Client: A tryptophan near the end of the target, mammalian barrier-to-autointegration factor-like protein, lies in the largely helical site this minibinder covers. What suits that surface?

Target: MAHRKDTGSLTPKTPMKSEVLTSGLTCNLQECQEVPWVMEEMESTSEKQSTFESQPMGEKDITEVDGITTTLGEHLVAKGFDKAYILLGQFLLLHKNERTFQDWIMTKCGASPDEAQQSCRCLKNWCHSFL

Starting binder: SWDDALPIAEELLDKTRSLVESGASSAKVLNALDAAKAMFEYIRVQGARVAAGLGDENEEINEIIRRIASSPRYKRRAKQLAKLEAEILAAQ

Consultant: The structures and outcomes here are all computed, with no experiment to confirm them. Binder helix 2 makes most of the contacts, including those with that tryptophan, target W126, and helix 1 adds the rest. Each design is compared with its parent, the best so far.

Client: Binder V45, in helix 2, grazes target G80, Y85 and I86. Does V to F at position 45 outperform the parent?

Consultant: No, it is predicted to underperform. F45 rests against target G80 and I86, but the binder shifts, perhaps to accommodate the ring.

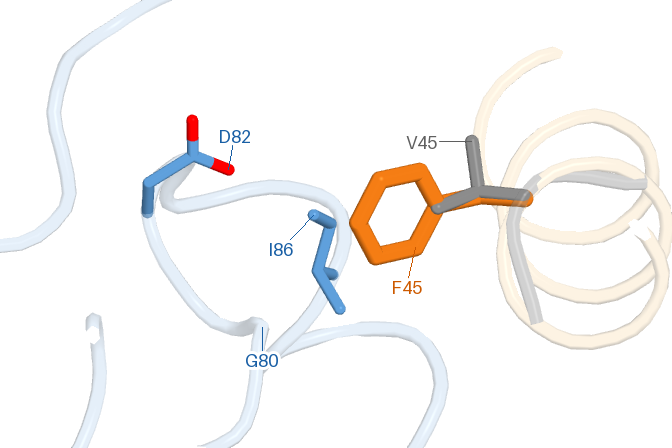
V to F at position 45, old side chain gray and new orange, with target G80, D82 and I86 in blue. Here and below, any dashes link polar atoms that lie close in one sampled model; only those that persist from model to model count as bonds in the text.

Client: Neighbouring Q46 brushes target F81 and I86. True or false: Q to Y at position 46 costs some binding.

Consultant: True, predicted binding drops. Y46 meets target F81 and the binder moves, again suggesting too much bulk.

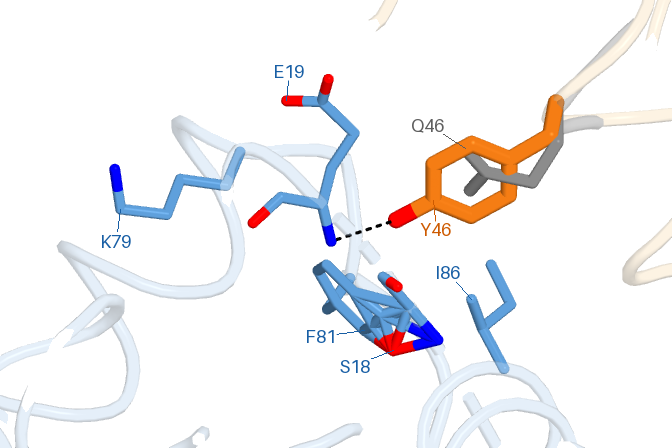
Q to Y at position 46, with target K79, F81 and I86.

Client: In helix 1, binder I8 sits against target L92. Does I to P at position 8 damage binding?

Consultant: It does; modelled binding suffers badly. P8 has no lasting contact, and binder D4 loses target H95. Proline lacks a backbone amide hydrogen and probably distorts the helix.

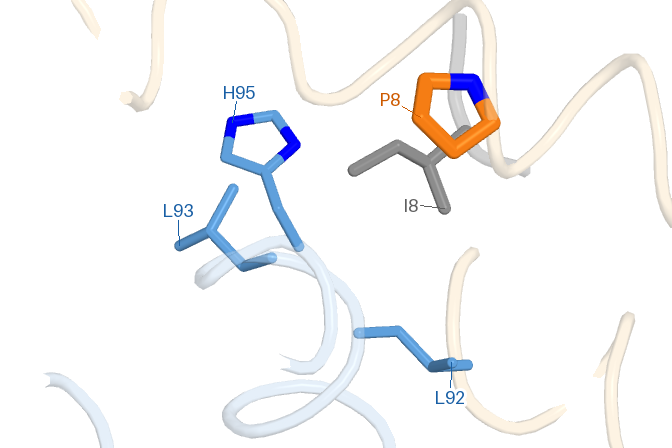
I to P at position 8, with target L92, L93 and H95.

Client: Binder N31, in helix 2, leans on target F130. Does N to G at position 31 beat the parent?

Consultant: Yes, it is predicted to bind better, and becomes the parent. G31 only skims target W126, F130 and L131. Removing the side chain may let the helix settle more comfortably against these large residues.

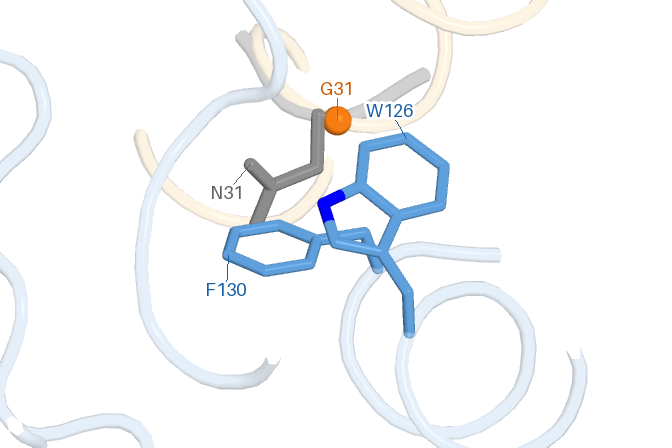
N to G at position 31, with target W126 and F130.

Client: Binder A86, in helix 4, has no regular target contact. True or false: A to S at position 86 weakens binding.

Consultant: False; predicted binding is retained. The binder shifts, but S86 also stays off the interface, which probably explains the tie. The parent stays.

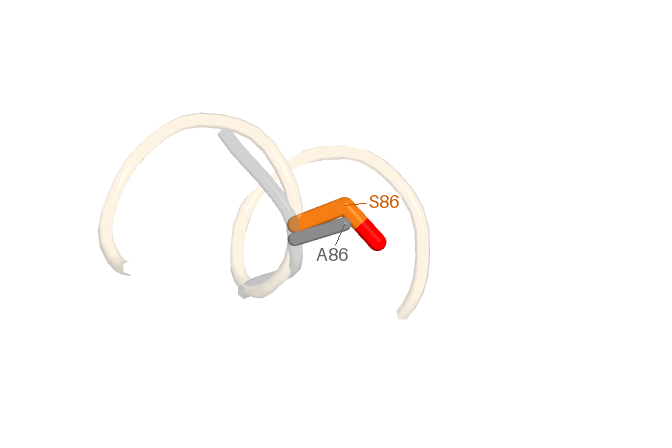
A to S at position 86, with no target residue close enough to show.

Client: Binder M39, in helix 2, lies across target G89, L92 and L93. Assess whether M to H at position 39 damages binding.

Consultant: It does; computed binding suffers. H39 touches the same residues, so contacts alone don't explain it. A rigid, polar ring may suit this greasy patch less than flexible methionine.

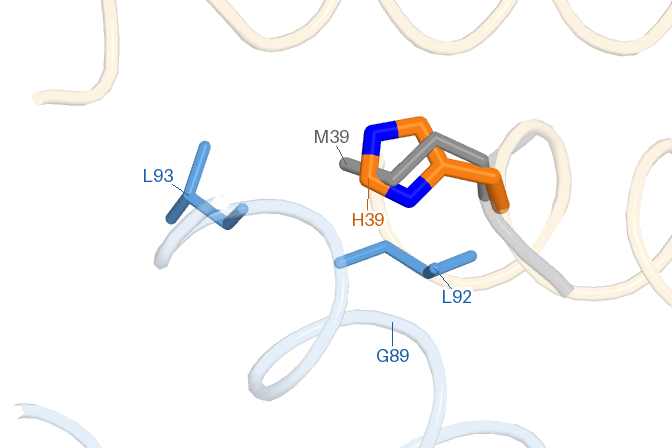
M to H at position 39, with target G89, L92 and L93.

Client: A turn along, binder Y42 contacts target F81, I86, G89, Q90 and L93, hydrogen bonding to Q90. Does Y to W at position 42 outperform the parent?

Consultant: Yes, in the prediction it does, and the mutation is carried forward. W42 keeps the bond and those partners except I86. Binder V45 now meets target G80 and binder Q46 bonds to target K79's backbone, while binder A35 leaves target W126. The broader ring may reseat the helix favorably.

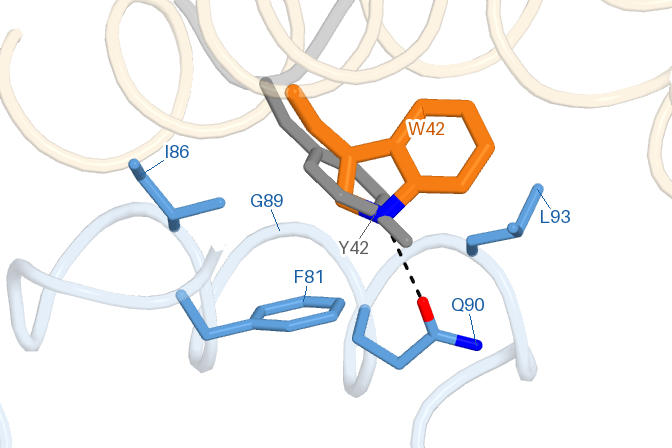
Y to W at position 42, with target F81, I86, G89, Q90 and L93.

Client: Binder K28, early in helix 2, lightly touches target H128 through L131. True or false: K to E at position 28 costs binding.

Consultant: True, some binding is expected to go. E28 holds no steady contact. The target chain ends at L131, whose terminal carboxylate may prefer a positive neighbour.

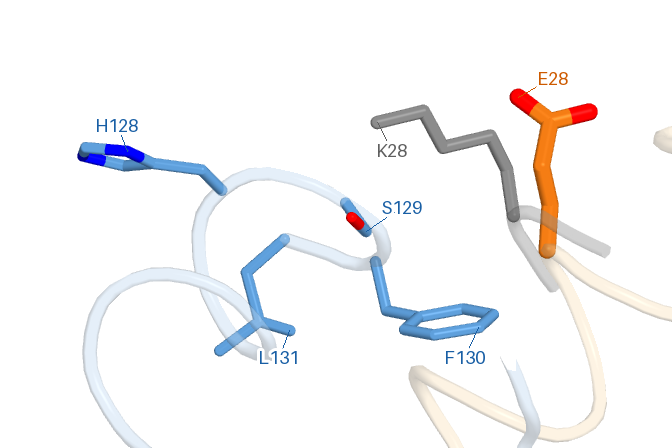
K to E at position 28, with target H128, S129, F130 and L131.

Client: Binder I8 now rests on target L92 and L93. Is I to E at position 8 damaging?

Consultant: It is; predicted binding suffers. E8 hydrogen bonds to target H95, which binder D4 releases. Losing nonpolar contact with the leucines apparently outweighs gains elsewhere, including a salt bridge from binder K37 to target E59.

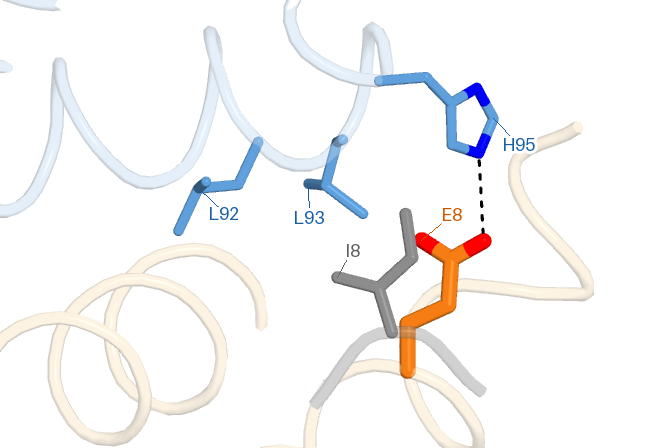
I to E at position 8, with target L92, L93 and H95.

Client: Binder E57, in a loop, forms a salt bridge with target K108. Does E to Q at position 57 outdo the parent?

Consultant: No, they are predicted to perform alike, so E57 stays. Q57 loses the contact, suggesting the bridge adds little, as is common for exposed charge pairs.

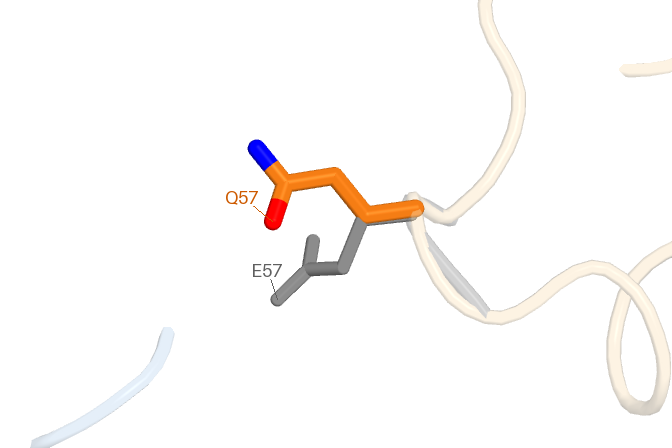
E to Q at position 57, with no target residue in range.

Client: Binder E41, in helix 2, lies against target Y85. True or false: E to L at position 41 sacrifices binding.

Consultant: False; modelled binding holds, and the parent is unchanged. L41 still meets target Y85. Nearby binder residues gain target I86 but lose contacts with K79, G80 and F81, possibly an even trade.

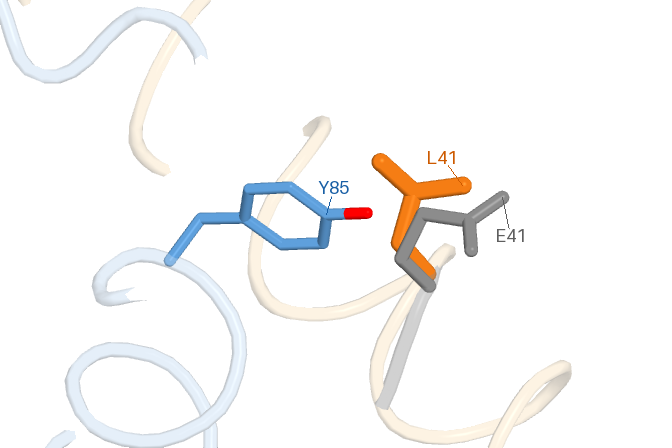
E to L at position 41, with target Y85.

Client: Binder M39 currently touches target G89 and L93. Does M to F at position 39 harm binding?

Consultant: It does; predicted binding falls sharply. F39 contacts target G89 and L92, and the interface rearranges, with binder D34 losing target W126 and binder W42 losing target F81, despite some gains. As with histidine, a ring seems to fit poorly.

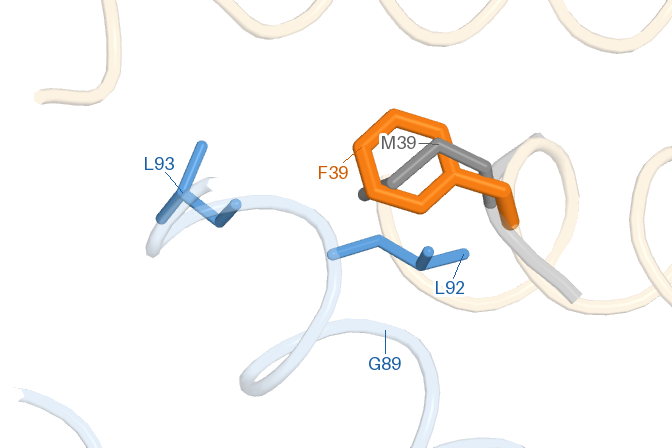
M to F at position 39, with target G89, L92 and L93.

Client: Binder K15, in helix 1, hydrogen bonds to target L131's backbone. Does K to M at position 15 outperform the parent?

Consultant: No, their computed binding is similar, and K15 stays. M15 merely grazes target L131, so the bond appears dispensable.

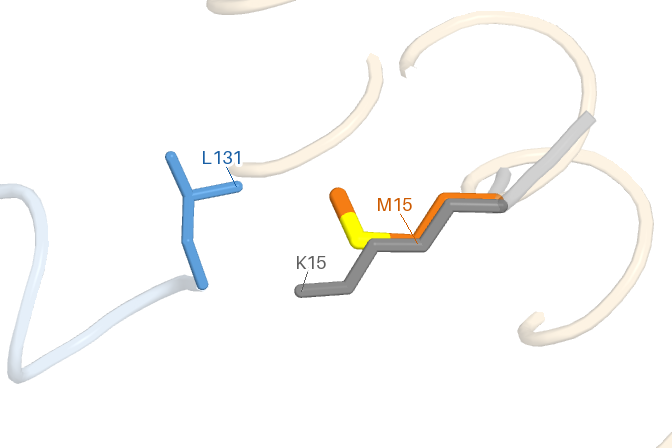
K to M at position 15, with target L131.

Client: Back to binder K28, which skims the target's chain end. True or false: K to T at position 28 costs binding.

Consultant: True, predicted binding declines. T28 brushes only target F130, and binder R49 loses target G80. Since neutral threonine and acidic glutamate both fall short, lysine's reach, charge or both probably help.

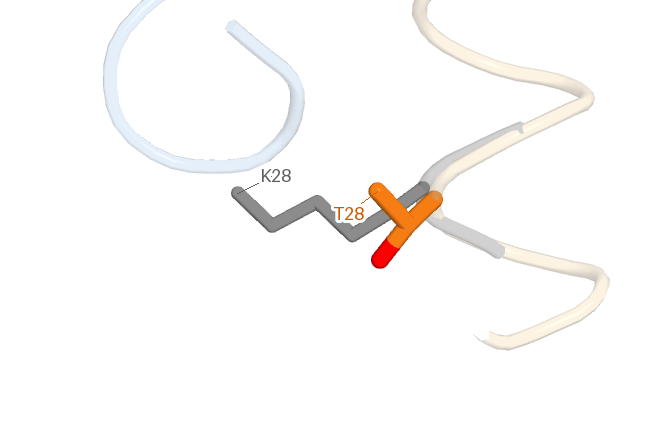
K to T at position 28, with no target residue near enough to draw.

Client: Binder W2, in helix 1, covers target L93 and L94. Assess whether W to Y at position 2 damages binding.

Consultant: It doesn't; modelled binding is stable. Y2 keeps only target L93, so a smaller aromatic seems sufficient. The parent keeps W2.

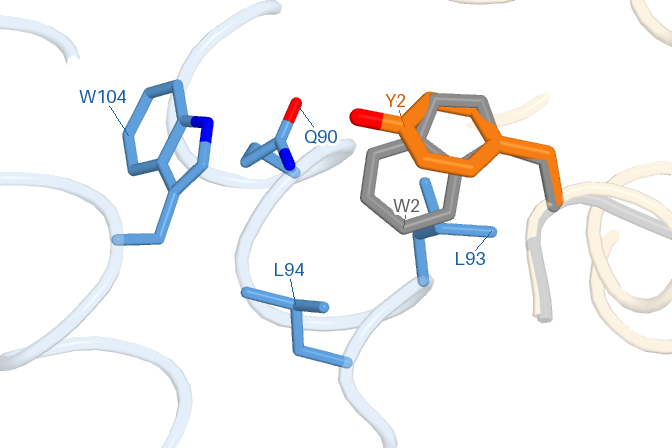
W to Y at position 2, with target Q90, L93, L94 and W104.

Client: Binder A38, midway along helix 2, presses on target Y85 and L88. Does A to G at position 38 beat the parent?

Consultant: Yes, it is predicted to outperform, and becomes the parent. G38 lightly touches target Y85, I86 and G89. Binder K28 and L30 gain contact with target F130 and P56 respectively, and binder K37 forms a salt bridge with target E59, though some contacts go, including binder R49's bond to target K79. Glycine usually destabilizes helices, but a closer fit may compensate.

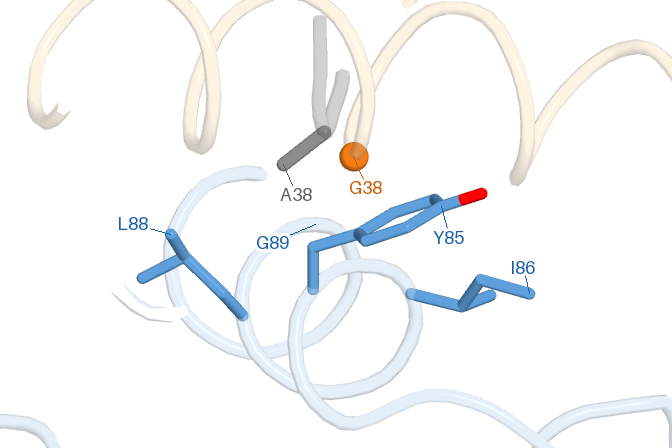
A to G at position 38, with target Y85, I86, L88 and G89.

Client: Binder D4, in helix 1, touches and hydrogen bonds to target H95. True or false: D to G at position 4 loses binding.

Consultant: False; predicted binding is retained, though the mutation isn't kept. G4 just brushes target L93, and binder I8 leaves target L92. Neither lost interaction seems essential in this parent, so those contacts may only partly explain the position 8 results.

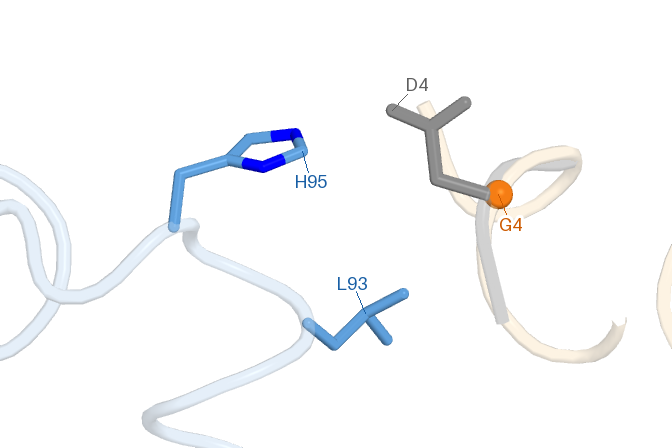
D to G at position 4, with target L93 and H95.

Client: Which design ranks highest overall?

Consultant: The one combining N to G at position 31, A to G at position 38 and Y to W at position 42. It is predicted to bind far better than the start, with a confidently modelled interface.

Its sequence: SWDDALPIAEELLDKTRSLVESGASSAKVLGALDAAKGMFEWIRVQGARVAAGLGDENEEINEIIRRIASSPRYKRRAKQLAKLEAEILAAQ

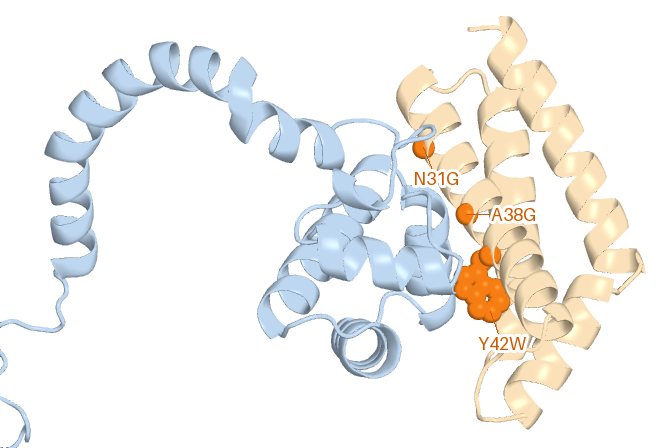
The final complex, target pale blue and binder pale orange, with the changed residues as orange spheres.

Client: So what does this target want from a binder?

Consultant: The predictions favor an interface carried by binder helix 2. They prefer glycine at 31 and 38, facing target F130 and Y85, and tryptophan at 42, spanning target F81 to L93 while bonding to Q90. Flexible, nonpolar methionine suits 39, and long, positive lysine suits 28. Binder D34 and R49 bond to the target's backbone, though no mutation tests them. On helix 1, nonpolar isoleucine is preferred at 8.

They disfavor the rings tried at binder positions 39, 45 and 46, proline or glutamate at 8, and glutamate or threonine at 28. Positions 2, 4, 15, 41, 57 and 86 each tolerate the one substitution tried.